# Shaping a nanobody against a Fluviicola DUF3606 protein

A tryptophan sits in a helix near the C-terminus of the target, a DUF3606 domain-containing protein from Fluviicola. The binder is a nanobody, with three variable loops (CDR1 to CDR3) on a conserved framework. Every structure and binding effect described here is computed, and none is measured.

Target: MIHDQINKPRVDIHSKTNISYWSSELKCSEEELLYCISKVGSSVIAIESYLHMNKSLLQVWSTRNIAI

Starting nanobody: EVQLLESGGGLVQAGDSLRLSCAASGRDLSDLILGWFRQAPGKEREFVAAISWKLSNTYYADSVKGRFTISRDNAKNTVYLQMNSLKPEDTAIYYCAAADPLRSSNFGRGDGVQYWGQGTQVTVSS

The predicted pose of the binder on its target:
């Protein structure tokens, strides 16, 4: 299951249709998607991991024990 | 190095609004999460709100949801905290904070904040 995702999804930065599709699937703007690609490359799995880490860091700040 | 400078604090009455600003300077600011913490007299510093510089994600403490709004102006390298319907319990020193999310894989050193501002006082009288 995870291996199928690794072999399958990459974002084609030269295709407006592909950028629009993946920004919708990943629930981010196209500008945000291109930013993520600049940080971690075009692998959808890497992009998902980067987005999740960002959200997790925001949530960590919300606790009395900030350090994790 | 990142430097954070808060402004906009002051003395207001309950029910008033106030906007705080945090000017950020340094290299590669686009990679930051920025936010606000506050410390009331005799209490520990507590989280208020946070925003990603590039990823449009926001998060709020329950005590300020619906009253406070965090925003950013990337052209001015500034993060704002709009505080509406202020209450005396909002009285505190407000600190701007920043961290680089890519370094979160090494997260767990200290409080997860890499840079602090000097603070700005907000006082809400009844």
């Amino acid at each position: 299951m995870i291996h199928d995702q690794i072999n399958k999804p990459r974002v084609d930065i030269h295709s407006k249709t592909n950028i629009s599709y993946w920004s919708s699937e990943l629930k981010c703007s196209e500008e945000e998607l291109l930013y993520c690609i600049s940080k971690v490359g075009s692998s959808v799995i890497a992009i998902e991991s980067y987005l999740h880490m960002n959200k997790s860091l925001l949530q960590v700040w919300s606790t009395r024990n900030i350090a994790i | 190095e990142v430097q954070l400078l808060e402004s906009g604090g002051g003395l207001v009455q309950a029910g008033d609004s106030l906007r705080l600003s945090c000017a950020a300077s340094g290299r590669d600011l686009s990679d930051l999460i920025l936010g606000w913490f506050r410390q009331a007299p005799g209490k520990e510093r507590e989280f208020v709100a946070a925003i990603s510089w590039k990823l449009s994600n926001t998060y709020y403490a329950d005590s300020v949801k619906g009253r406070f709004t965090i925003s950013r102006d990337n052209a001015k390298n500034t993060v704002y905290l709009q505080m509406n319907s202020l209450k005396p319990e909002d009285t505190a020193i407000y600190y701007c904070a920043a961290a680089d999310p890519l370094r979160s894989s090494n997260f767990g050193r200290g409080d997860g904040v890499q840079y602090w501002g000097q603070g700005t006082q907000v006082t809400v009288s009844s």

Residues are numbered sequentially along each chain, without an antibody numbering scheme. Mutations always belong to the nanobody, and each candidate is built from and compared with the template, the best design so far.

## 1. L55P

This CDR2 mutation is predicted to be harmless, with no real gain. The starting nanobody has no reliable placement on the target, and the new proline finds no lasting contact. The template stays.

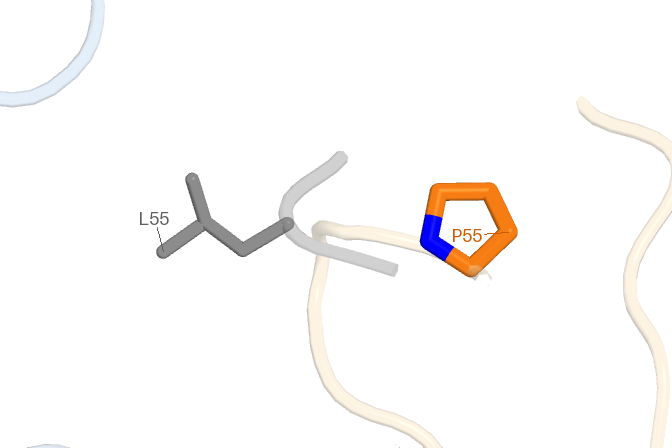
L55P, with the old binder overlaid on the new pose and no target residue near enough to draw; close-ups show old side chains in gray, new ones in orange and target residues in blue. These views use one predicted model apiece and draw its polar contacts as dashes; the text counts only contacts that most of the models share.

## 2. G35V

With G35V in CDR1, the candidate is expected to be a weaker binder. Valine adds a branched side chain where there was none, but neither design docks convincingly, so contacts cannot explain the loss.

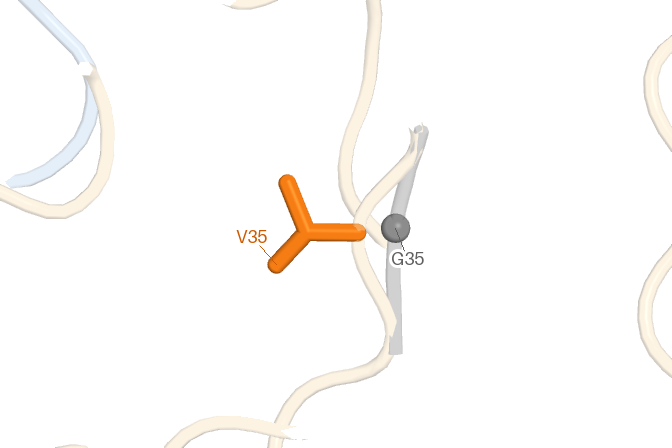
G35V, with the old binder overlaid on the new pose and no target residue within drawing range.

## 3. D31W + G35I + A99F + F107W

Together, these mutations are predicted to be harmful. All four enlarge side chains in CDR1 or CDR3, yet the extra hydrophobic surface yields no settled pose. The cause cannot be traced to any one of them.

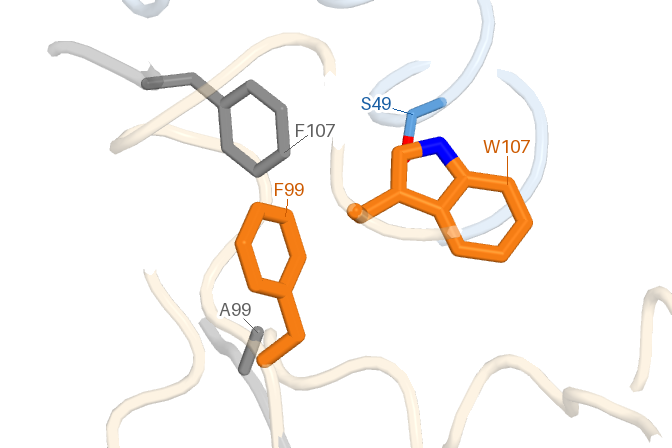
F107W and A99F with target S49, the old binder overlaid on the new pose.

## 4. S104D

Predicted binding is essentially unchanged by S104D. The aspartate adds negative charge to CDR3 but has no consistent partner on the target, and it is not kept.

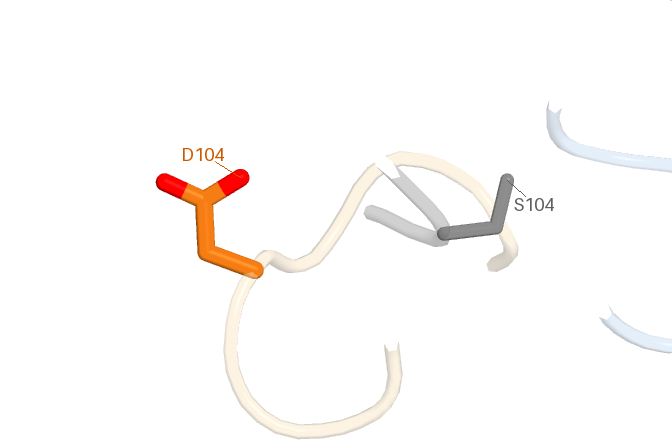
S104D, with the old binder overlaid on the new pose and no target residue close enough to show.

## 5. S56T

S56T in CDR2 is predicted to be harmful. Threonine keeps the hydroxyl and adds only a methyl group, and with both poses uncertain, the reason remains unclear.

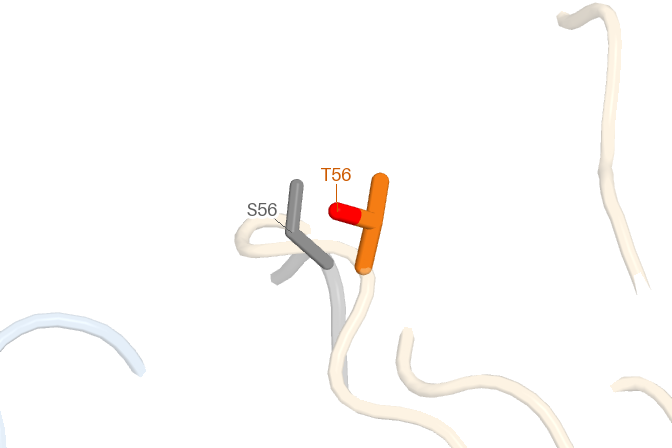
S56T, with the old binder overlaid on the new pose and no target residue in range.

## 6. A50N + L55Q + D100S + S104D

This candidate is expected to be a weaker binder. It makes two CDR2 positions more polar and moves a negative charge along CDR3. No dependable interface emerges to explain the result, so the starting sequence remains the template.

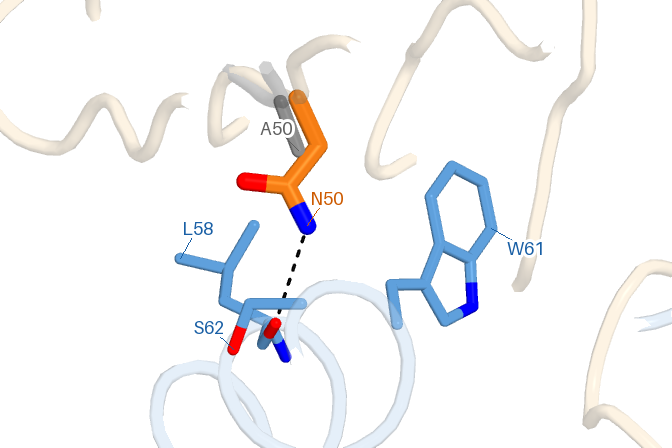
A50N with target L58, W61 and S62.

## 7. K54L + G110P + D111S + Q114D

The combination is predicted to be helpful, and a defined pose appears. In CDR2, L54 rests against target E32. In CDR3, P110 grazes target V60, S111 lightly brushes target V60, W61, I66 and I68, and D114 has no regular partner.

Proline may stiffen the loop, and removing the charge at 111 may suit its hydrophobic surroundings, though neither effect is isolated. All four mutations enter the template.

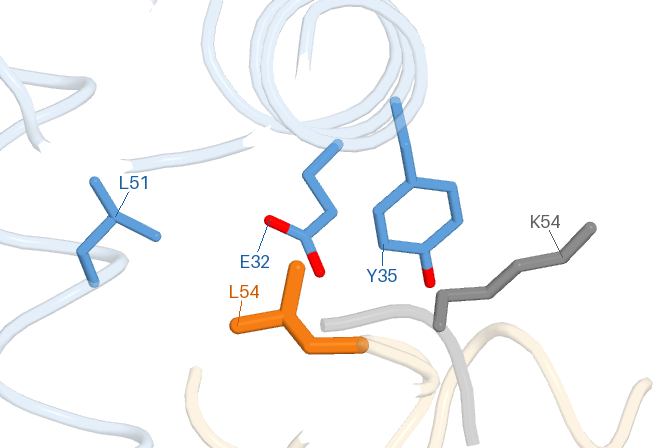
K54L with target E32, Y35 and L51.

## 8. S52I + A97L + P101S + L102S

This candidate is expected to be a much weaker binder. In the template, S52 of CDR2 lies against target L58. In CDR3, A97 meets target W61, P101 covers target Y50, M53, N54 and L57, and L102 touches target Y50.

The pose now becomes unreliable. Enlarging two small contact residues may cause crowding, while the serines remove hydrophobic surface.

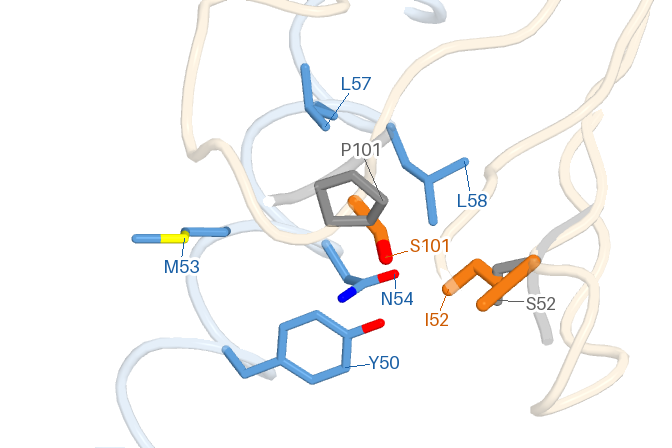
P101S and S52I overlaid on the earlier pose, with target Y50, M53, N54, L57 and L58.

## 9. D31E + L34A + G35T + S52T

These mutations are predicted to be very harmful. In the template's CDR1, D31 forms a salt bridge with target K39, while L34 and G35 skim target W61. The candidate has no trustworthy pose.

Glutamate retains the charge but changes its reach, and the threonines add branching beside target W61 and L58. Any of these changes, or the shortening of L34, could spoil the fit.

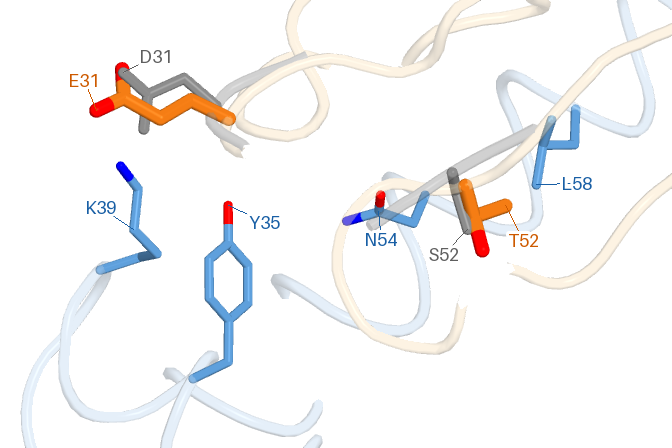
S52T and D31E overlaid on the earlier pose, with target Y35, K39, N54 and L58.

## 10. D31N + S56Y + D100T + P101G

A far weaker binder is expected from this set. Asparagine cannot keep the salt bridge to target K39, and glycine removes the ring that lay against target Y50 and its neighbours. S56 and D100 had only glancing contacts, with target E32 and L57 respectively. The first two losses are plausible reasons why the docking becomes uncertain.

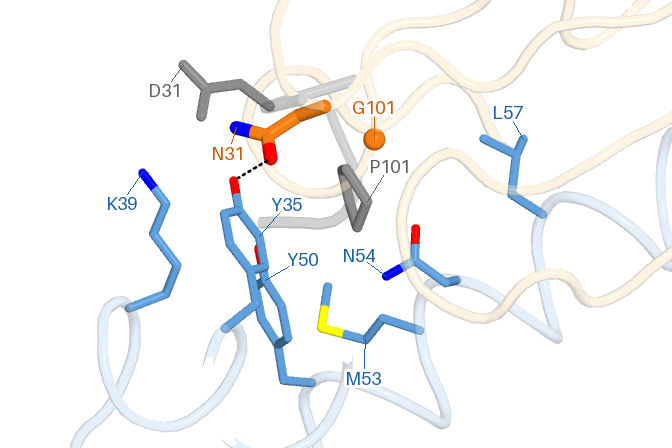
P101G and D31N with target Y35, K39, Y50, M53, N54 and L57.

## 11. S30N + S52I + L54F + P101I

The predicted effect is harmful. The template's S30, in CDR1, makes a backbone hydrogen bond to target Y35, and the other three positions all contact the target too. With larger residues at all four, no clear pose survives. Every candidate that branches position 52 loses ground, but always alongside other mutations.

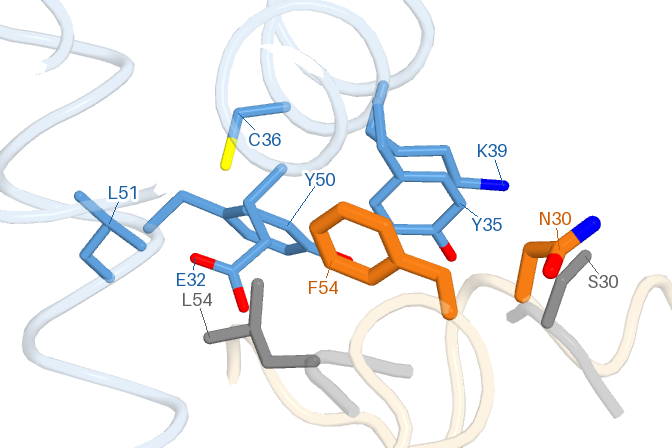
L54F and S30N overlaid on the earlier pose, with target E32, Y35, C36, K39, Y50 and L51.

## 12. L54R + P101F + L102S + N106P

This candidate is expected to be a much stronger binder. F101 takes over proline's patch of target Y50, M53, N54 and L57, where a broad aromatic ring plausibly fits better. Position 54 shifts from target E32 to Y35, whose ring can support arginine's long side chain. S102 only brushes target Y50 and M53, and position 106 still has no stable contact.

Elsewhere, D31 gains a hydrogen bond to target Y50, S52 gains one to target N54, and L55 settles against target E32. The nanobody's I33 loses contact with target N54, as does its W53 with target Y35. The gain belongs to the whole set, which becomes the template.

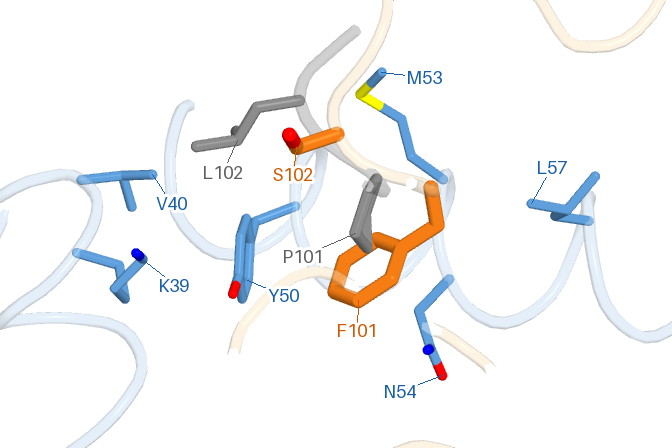
P101F and L102S with target K39, V40, Y50, M53, N54 and L57.

## 13. R54Q + L55F + F101I + P110E

Together these are predicted to be severely harmful. They replace the arginine against target Y35, the leucine nestled among target E32, L51 and N54, the aromatic ring at 101, and a proline just within reach of target R64. The pose is no longer dependable, probably because several fitted shapes change at once.

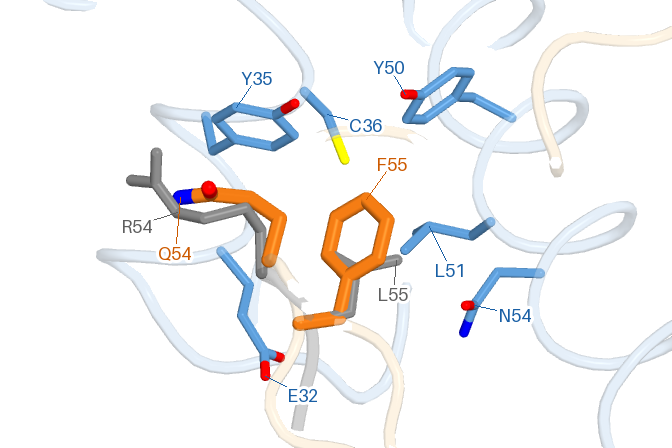
L55F and R54Q with target E32, Y35, C36, Y50, L51 and N54.

## 14. Y59I

Y59I in CDR2 is predicted to be helpful. Tyrosine lies against target L58, Q59 and S62 and hydrogen-bonds to target Q59. Isoleucine keeps the same neighbours without that bond, and the nanobody's N57 loses contact with target L58.

The hydrogen bond is evidently dispensable, and a compact aliphatic side chain may fit this helix face better. I59 joins the template.

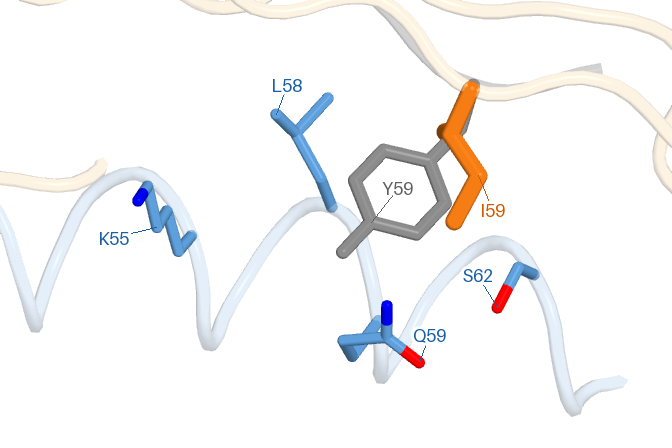
Y59I with target K55, L58, Q59 and S62.

## 15. R54F + L55W + S56G + P106S

The resulting nanobody is expected to be a much weaker binder, even though it makes new contacts. F54 reaches target E32 as well as Y35, and W55 adds target C36 and Y50 to leucine's partners. S106 grazes target L57, and the nanobody's F107 meets target M53, S56 and L57.

However, G56 loses the backbone and side-chain hydrogen bonds that serine made with target E32, and the nanobody's N57 leaves target K55. Surrounding a carboxylate with aromatic rings while removing its polar partner may cost more than the added packing returns.

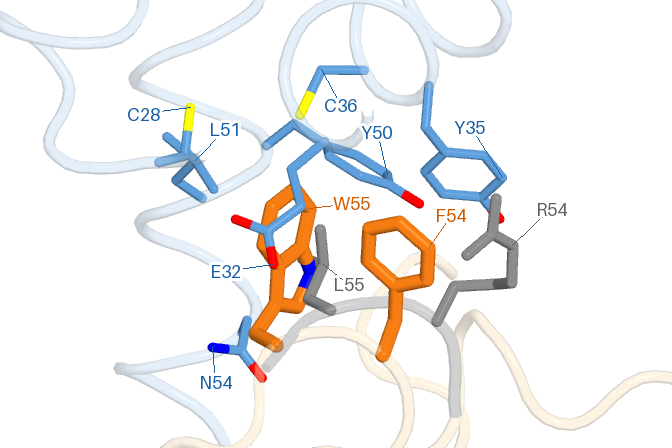
L55W and R54F with target C28, E32, Y35, C36, Y50, L51 and N54.

## 16. S102L

Restoring leucine at 102 is predicted to be harmless, without being an improvement. It presses on target Y50 and M53, which serine only brushes, while the nanobody's L55 gains target Y50 and its N57 regains target L58. This tolerance suggests that L102S contributed little to candidate 12. Serine stays.

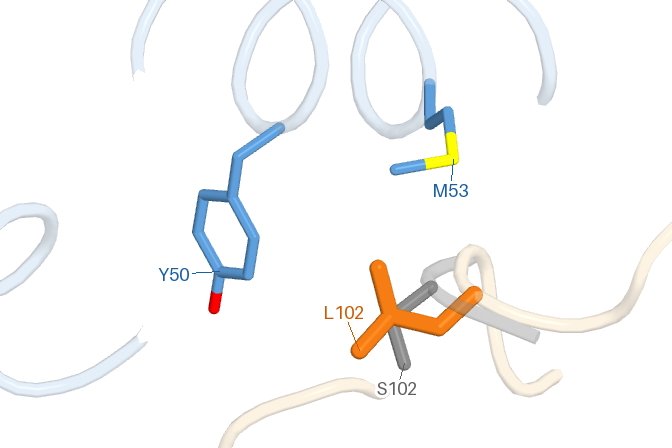
S102L with target Y50 and M53.

## 17. F101Y

A weaker binder is expected from F101Y. Tyrosine keeps phenylalanine's neighbours and adds a hydrogen bond to target Y50, but the nanobody's S56 loses its backbone bond to target E32. The hydroxyl may be costly to bury, or may nudge the pose enough to disturb CDR2.

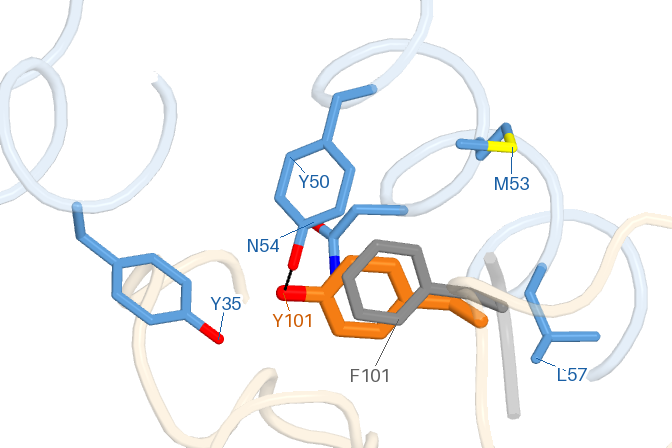
F101Y with target Y35, Y50, M53, N54 and L57.

## 18. S56F + N57R + A97S + G112L

This set is predicted to be harmful. F56 leans on target E32 without serine's hydrogen bonds. R57 trades asparagine's hydrogen bond to target N54 and packing with target K55 for scattered light contacts. In CDR3, S97 still meets target W61, and L112 keeps the backbone bond to it while adding target V60 and R64. The lost CDR2 hydrogen bonds are a likely cause, though they are not tested alone.

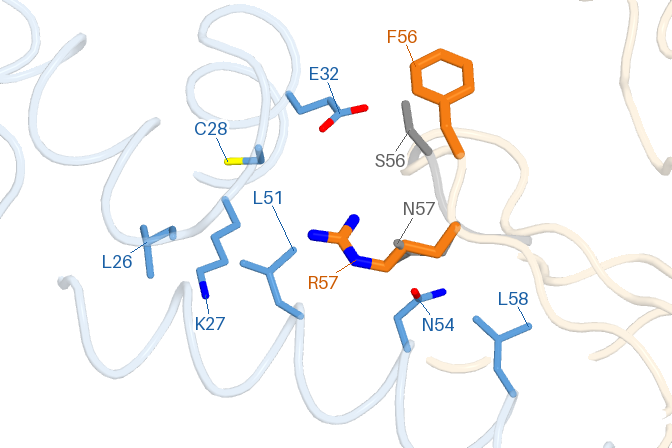
N57R and S56F with target L26, K27, C28, E32, L51, N54 and L58.

## What the target wants

The best design is candidate 14, carrying K54R + Y59I + P101F + L102S + N106P + G110P + D111S + Q114D. It is expected to be a much stronger binder than the start, with moderate confidence in its modelled interface.

Final nanobody: EVQLLESGGGLVQAGDSLRLSCAASGRDLSDLILGWFRQAPGKEREFVAAISWRLSNTIYADSVKGRFTISRDNAKNTVYLQMNSLKPEDTAIYYCAAADFSRSSPFGRPSGVDYWGQGTQVTVSS

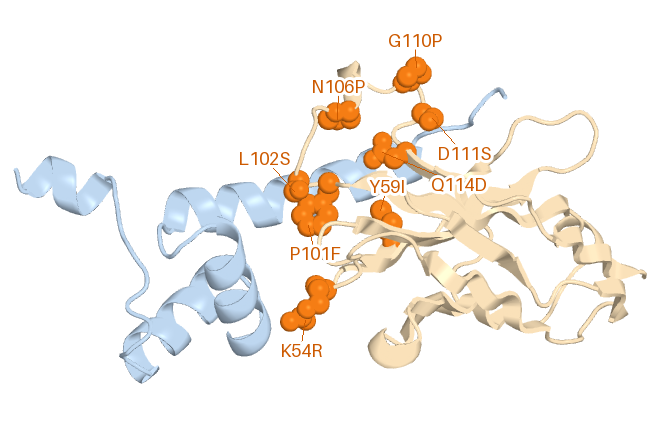
The final complex, with the target pale blue, the binder pale orange and side chains that differ from the start as orange spheres.

The predictions favor a hydrophobic cradle for target W61, built from the nanobody's I33, F37, F47, A50, A97, A99 and V113, with a backbone hydrogen bond from G112. Framework residues F37, R45 and W116 also hold target I66. These contacts are mostly inherited, and none is tested alone.

On the helix leading toward that tryptophan, the predictions favor phenylalanine over tyrosine at nanobody position 101, against target Y50, M53, N54 and L57. They prefer isoleucine to tyrosine at 59, against target L58, Q59 and S62. Position 102 accepts serine or leucine.

The rest of the favored interface is largely polar. The nanobody's D31 pairs with target K39 and Y50, its S52 and N57 bond to target N54, and its S56 bonds to target E32. Its R54 lies on target Y35, with L55 against target L51.

The predictions discourage branching at nanobody positions 35 and 52, aromatic bulk at 54 to 56, and replacing D31 or S56, although most of that evidence comes from combined mutations. They favor a close fit that preserves the existing polar partnerships over simply adding contacts.